# Fitting a nanobody to a YdhG-like domain

How do you grip a surface where exposed hydrocarbon lies right beside charged side chains? Nonpolar groups gain from being covered, while charges resist losing their water unless they find a partner. That was the problem posed by this site on a YdhG-like domain-containing protein from Asanoa. Every structure and outcome here was computed, with binding predicted from a model's rating of the interface and never measured.

The target: MRPVDTAVEPFLAAVADERRRADARALSALMAEVSGEPPALWAAGIVGFGTYHYRYESGREGDAPLVGFAPRKTQLVVYLVGGYEERYPQTLARLGPHKTGKGCLYLKRLADVDEGALRELIDRTVRVHRG

The starting nanobody: QVQLVESGGGLVQAGGSLRLSCTASGRTSDISFSAWFRQAPGKEREFLATVDDQGGDEYYMDSVKGRFTISRDKGKNTVYLQMDSLKPEDTAVYYCTAVGDGHGFIAYWGQGTQVTVSS

In silico complex, binder last:
Amino acid sequence: MRPVDTAVEPFLAAVADERRRADARALSALMAEVSGEPPALWAAGIVGFGTYHYRYESGREGDAPLVGFAPRKTQLVVYLVGGYEERYPQTLARLGPHKTGKGCLYLKRLADVDEGALRELIDRTVRVHRG
Amino acid sequence: QVQLVESGGGLVQAGGSLRLSCTASGRTSDISFSAWFRQAPGKEREFLATVDDQGGDEYYMDSVKGRFTISRDKGKNTVYLQMDSLKPEDTAVYYCTAVGDGHGFIAYWGQGTQVTVSS
């Protein structure tokens, strides 16, 4: 999978809710800073940062972003693929309000969470995929 | 594995409507989001709209907002794109895509369905 050619800024500007749009922009800046990669739009409306290659048993292979997020209607979905939900219980304990999922972290507002903990989760996920 | 098959394309007059379908088969429980893209001749692939696996979180680019509606029938493993007020500029191959979680943002693509809008 590759980033699509659609620009990220029009996608972010289309987020109707002003609070969620501001949080999406802040999260984009945070992920860009931590990953050292510019934002790009990926399939299914995911804003992704950087690229890593994967291979599966079926012979299927492709590229995926190191980290990413999606500004959904009622929440921010933060993509932290690589087992964050089991690897970093102490960091999650510091984070504040969230819901965990498989490779996904769900946040309502960035203002409600510990930025240091979130930054750490992003950084660790980037490092999992870079080696 | 997940396979996606688009249908519902065809020839339609400007101002008309079409409903595209994208039916998923295989391990469909892995799908987190579905989306529609299109590619007009000589142009890059364009993102249009996305919907989550529950059908409630819809998102549209400005180029199609108000004219196109994405929806999902979870019971049929099908995502739809209702296209109204069609223009010749909407002529393209339309692709559905789905993203599965768990194994590094696995993206699935259909083979595409042609939509041709005549003036």

Residues are numbered sequentially along each chain, with no antibody scheme. Mutations always belong to the binder, and each mutant was compared with the parent sequence, meaning the best design up to then.

## 1. F105Y + I106T

This CDR3 pair left predicted affinity about the same. Binder Phe105 lay against a largely nonpolar target patch including Ile46, Pro65, Tyr79 and Val81, and tyrosine kept all of these except Ile46. Thr106 only grazed the target, where isoleucine had rested on its Tyr56 and Arg60. Neither mutation was kept.

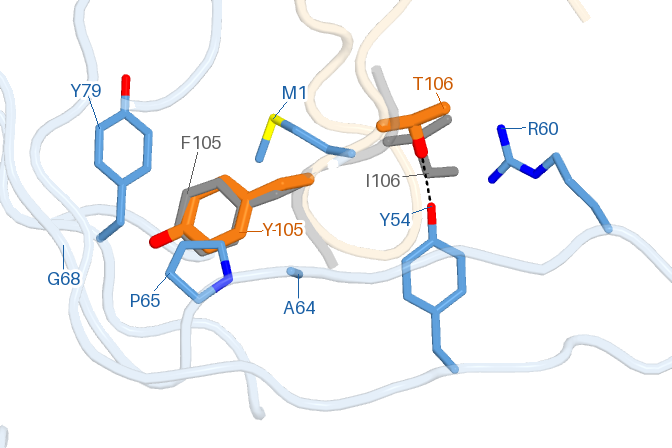
F105Y + I106T near target Pro65, Tyr79 and Arg60, with old side chains gray, new ones orange and target residues blue. Each close-up shows one of several predicted models, with close polar atoms joined by dashes; a bond that most other predictions lack is treated as absent in the text.

## 2. G56R + D57E + Y59E

Changing CDR2 this way made no real difference to the score, and the parent sequence stayed. Binder Arg56 found no steady partner, and Glu57 traded a hydrogen bond to the backbone of target Lys73 for one to Thr74. Binder Glu59 abandoned target Phe11 and Val15 but formed a salt bridge with Arg20, so gains may have offset losses.

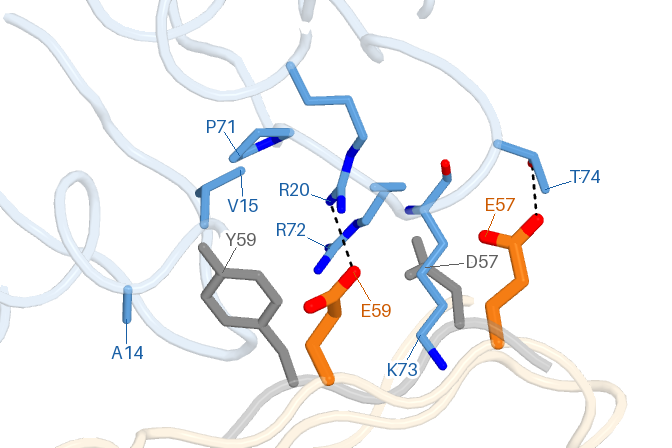
Y59E and D57E with target Val15, Arg20, Lys73 and Thr74.

## 3. A35Y + D57V + F105L

Predicted affinity was lower, and the mutant was dropped. The model could not place it reliably, so its contacts explain nothing. Tyrosine might have crowded target Ala44, and valine removed a polar group beside target Lys73, but no single mutation can be blamed.

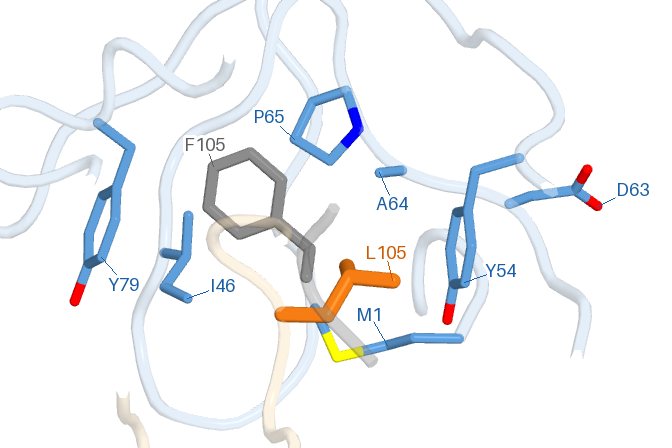
F105L with target Ile46, Pro65 and Tyr79.

## 4. S32K + D101I + A107L

These mutations brought a predicted gain. Binder Asp101 had scarcely reached target Lys102, whereas isoleucine settled against target Tyr79, Gly103 and Cys104. Binder Leu107 kept the contact with target Met1 and added Ala43, while Lys32 had no steady partner. Covering more nonpolar surface plausibly helped, though the mutations were never separated. All three entered the parent sequence.

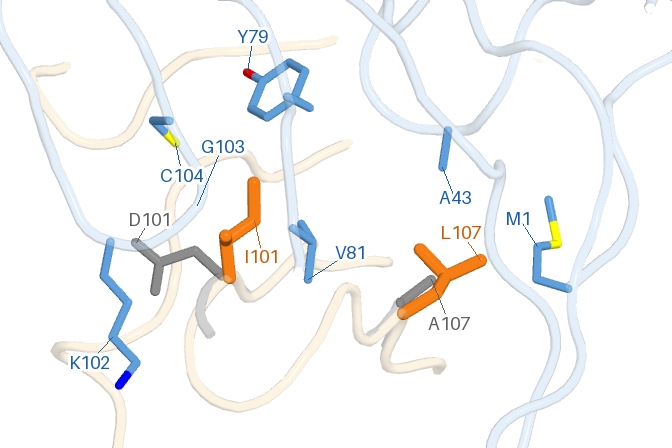
D101I and A107L with target Met1, Ala43, Tyr79 and Cys104.

## 5. Y59M + G104R

The modelled interaction got stronger, and both mutations were carried forward. In this parent sequence, binder Tyr59 rested only on target Phe11; flexible methionine also reached Ala14 and Val15. In CDR3, arginine replaced a glycine that made little contact, lying against target Tyr56 and forming a salt bridge with target Glu57. Either change could have been responsible.

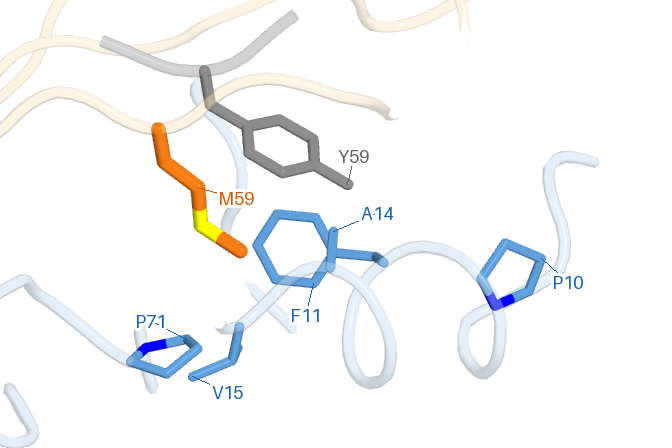
Y59M with target Phe11, Ala14 and Val15.

## 6. D57E

One extra methylene gave a predicted loss, and aspartate stayed. Binder Asp57 had made a salt bridge and a backbone hydrogen bond with target Arg72. Glutamate lost both, and neighboring binder Gly56 lost its backbone hydrogen bond to target Lys73. With charge unchanged, side-chain length was the likely problem.

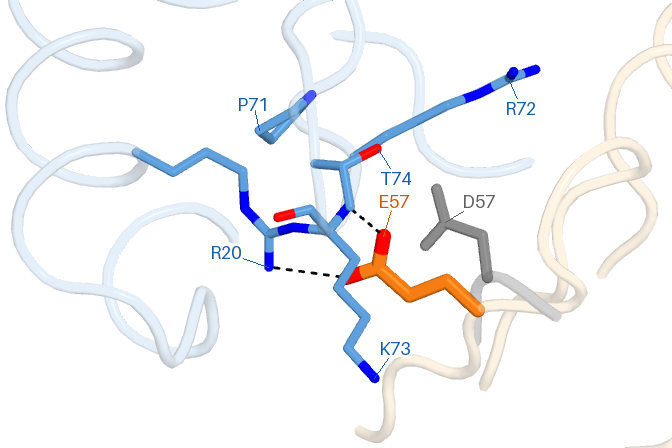
D57E with target Arg72, Lys73 and Thr74.

## 7. D57T + V99T

This mutant was far inferior by the score and was discarded. Binder Thr57 had no charge to offer target Arg72 and only brushed Lys73, and the bond from binder Gly56 vanished again. Binder Val99 had fitted against target Ala44 and Ile46, but threonine, similar in shape and more polar, made only faint contact. Both losses may have mattered.

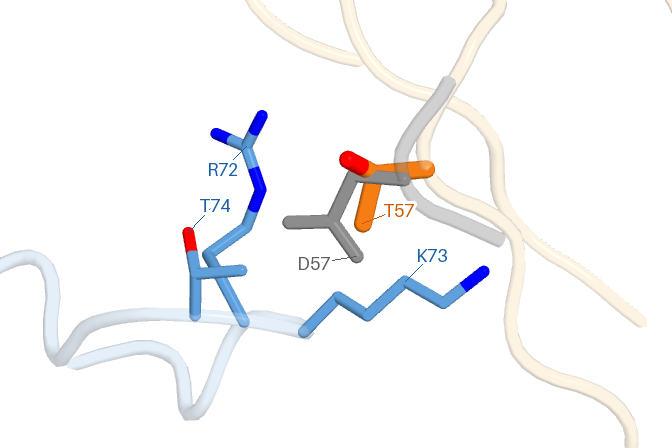
D57T with target Arg72, Lys73 and Thr74.

## 8. D57E + T97L + R104E

Predicted affinity was much lower, so the parent sequence stood. Binder Glu57 again missed the salt bridge to target Arg72, and Leu97 lost threonine's contact with target Ala43. Reversing the charge at binder position 104 preserved contact with target Tyr56 but removed the salt bridge to target Glu57. The whole binder also shifted, making blame hard to assign.

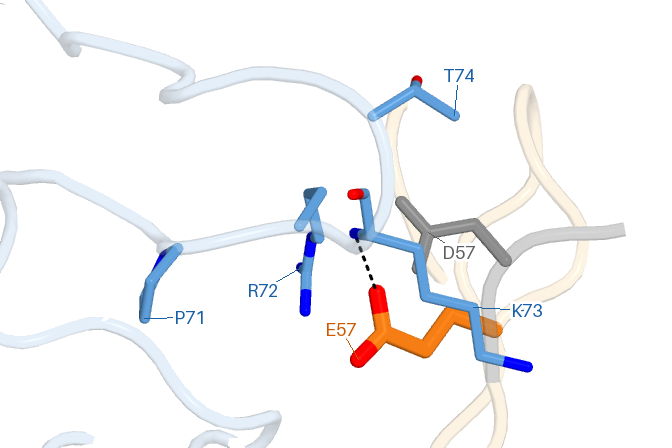
D57E with target Pro71, Arg72 and Lys73.

## 9. F105M

Methionine alone produced a predicted gain and was kept. It retained phenylalanine's contacts with target Ile46, Pro65 and Val81, and exchanged Ala64 for Tyr79. Next door, binder Arg104 gained contact with target Tyr54. A flexible nonpolar chain may have followed this surface better than a rigid ring.

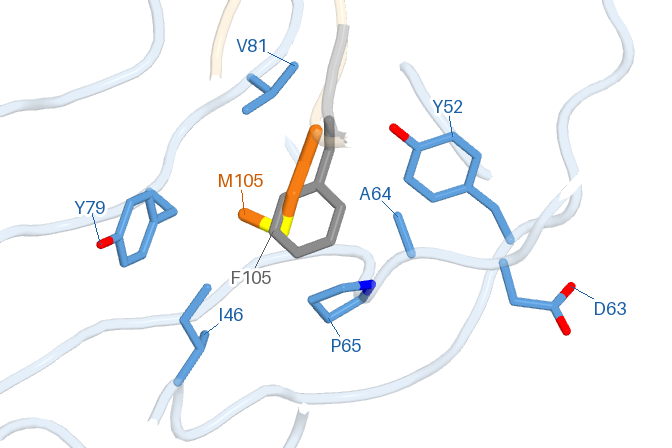
F105M with target Ile46, Pro65, Tyr79 and Val81.

## 10. D57E + I106E

The modelled interaction was essentially unchanged, and neither mutation was adopted. Binder Glu57 moved from target Arg72 and Lys73 to Thr74, and binder Gly56 lost its hydrogen bond. Meanwhile, binder Glu106 stayed against target Tyr56 and added a hydrogen bond that isoleucine could not make. The two effects may have cancelled.

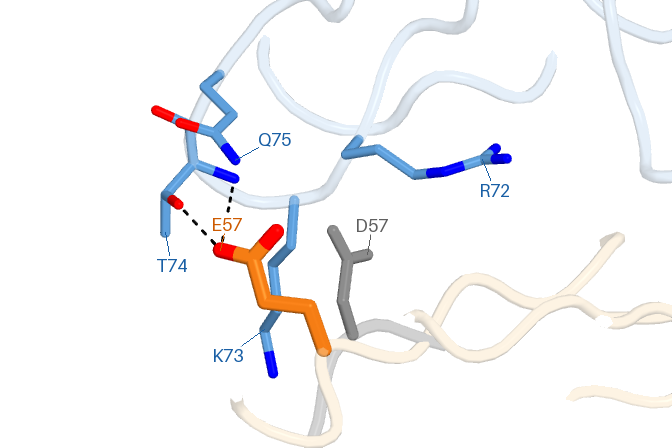
D57E with target Arg72, Lys73, Thr74 and Gln75.

## 11. D57E

Alone in the current parent sequence, this mutation was inferior by the score and was rejected. Glutamate kept aspartate's contacts with target Arg72 and Lys73 and even added hydrogen bonds to Thr74. Yet binder Gly56 again lost its bond to Lys73, suggesting that the longer chain disturbed the loop's fit. The result also hinted that I106E had compensated in the previous mutant.

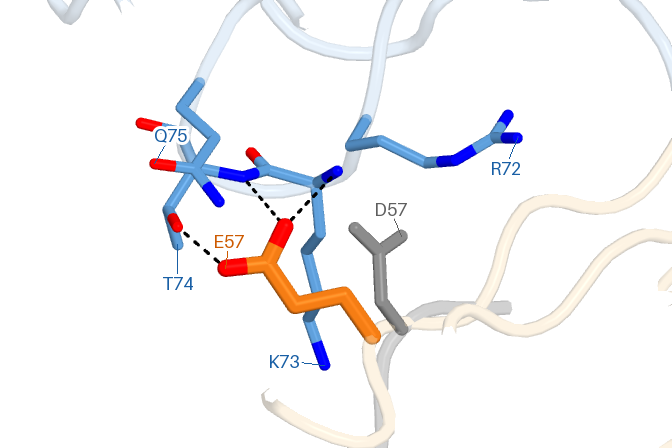
D57E beside target Arg72, Lys73 and Thr74.

## 12. G102F

The modelled interaction got weaker, so glycine remained. The new ring only skimmed target Lys102, as glycine had, while binder Ile101 lost contact with target Cys104. Perhaps the loop needed glycine's backbone freedom to position its neighbor.

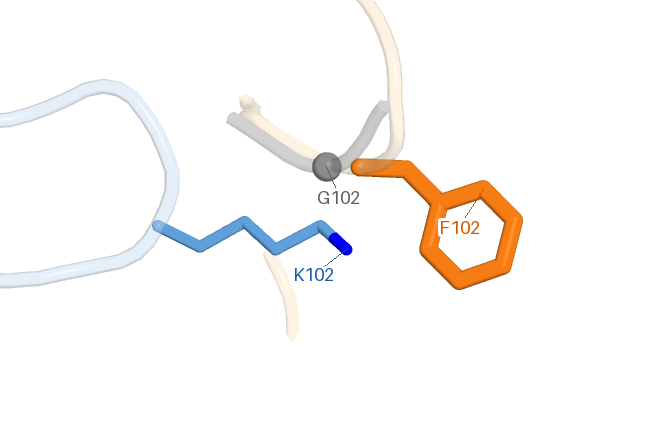
G102F near target Lys102.

## 13. H103M

Predicted affinity hardly moved, and histidine was retained. It had only slight contact with target Val81 and Lys102, and methionine merely brushed Val81. Binder Ile101 lost contact with target Gly103 at no evident cost. Position 103 seemed peripheral in this parent sequence.

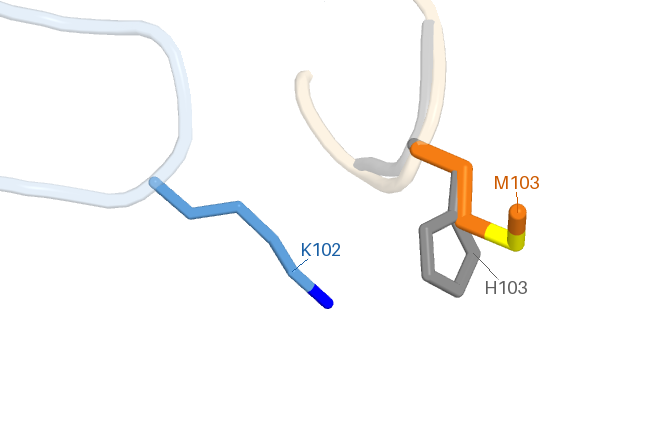
H103M near target Lys102.

## 14. M59Y + V99A + I106E

Predicted affinity was higher, and all three mutations were carried forward. The restored binder Tyr59 covered target Phe11, Ala14 and Val15 as methionine had, and added hydrogen bonds to the backbone of Phe11 and Val15. Binder Glu106 hydrogen-bonded to target Tyr56 and formed a salt bridge with Arg60. These polar gains may have outweighed Ala99's looser contact with target Ala44 and Ile46, though none was isolated.

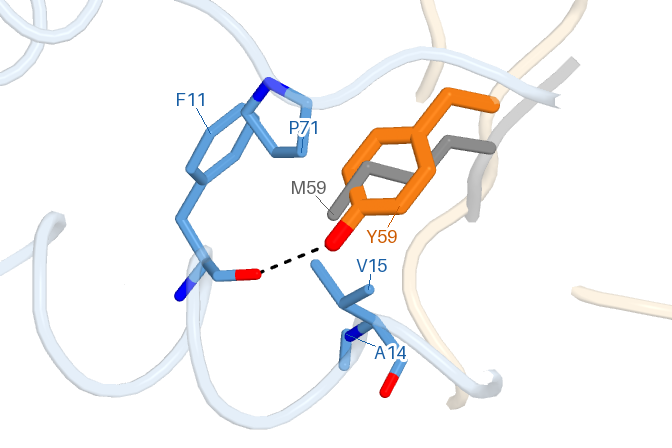
M59Y with target Phe11, Ala14 and Val15.

## 15. F33V

Shrinking this CDR1 residue was superior by the score, and valine was kept. Phenylalanine had pressed against target Arg72, Val77 and Tyr79, while valine made only light contacts. Binder Thr50 also lost its hydrogen bonds. Elsewhere, binder Tyr59 reached target Pro71, Asp62 reached Ala14, and Thr97 reached Ala44. Removing the ring may have let the binder settle differently, but the contacts alone do not explain the gain.

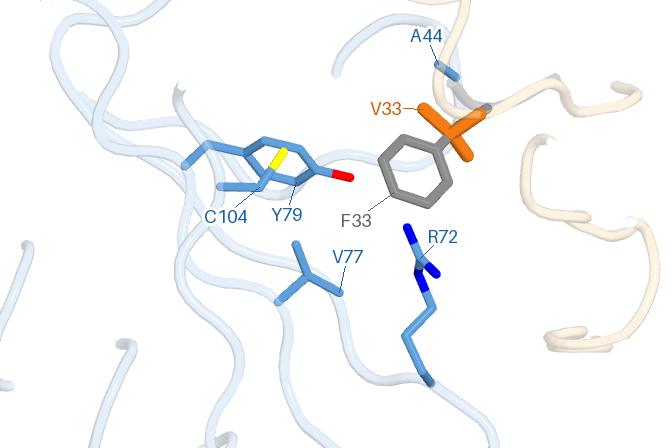
F33V with target Ala44, Arg72, Val77 and Tyr79.

## What this target wants from a binder

That last mutant was the best overall, with a confidently modelled interface and far higher predicted affinity than the start. It carried S32K + F33V + V99A + D101I + G104R + F105M + I106E + A107L.

The final sequence: QVQLVESGGGLVQAGGSLRLSCTASGRTSDIKVSAWFRQAPGKEREFLATVDDQGGDEYYMDSVKGRFTISRDKGKNTVYLQMDSLKPEDTAVYYCTAAGIGHRMELYWGQGTQVTVSS

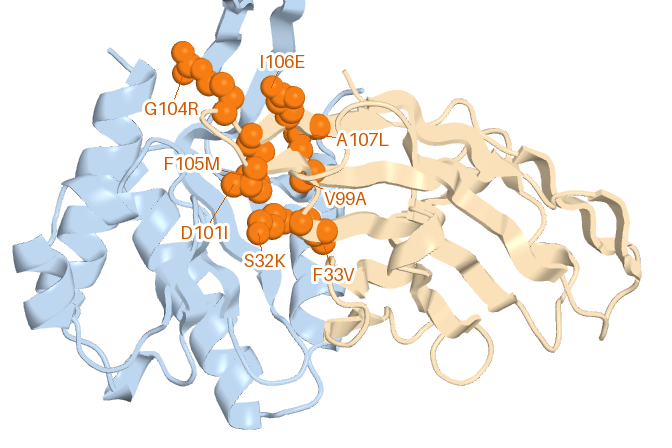
The final complex, with the target pale blue, the binder pale orange and side chains that differ from the start as orange spheres.

The predictions favored nonpolar cover from CDR3: binder Ile101 and Met105 over target Tyr79 and Val81, and Leu107 against target Trp42 and Ala43. Binder Phe47, Tyr59 and Met61 covered target Phe11, with the tyrosine also bonding to backbone.

Around that core, they favored well-placed charges: short, acidic binder Asp57 beside target Arg72 and Lys73, and Glu106 beside target Tyr56 and Arg60. Binder Arg104 ended up along target Tyr52, Tyr54 and Tyr56, without its earlier salt bridge. The evidence was firmest for binder Val33, Asp57, Gly102 and Met105, each tested by a single mutation.

The predictions argued against lengthening binder Asp57, against phenylalanine at binder positions 33 and 102, and, less directly, against removing the charge at 57 or reversing it at 104. Extra contacts at one position did not guarantee a predicted gain, so each mutation had to be judged along with what happened to its neighbors.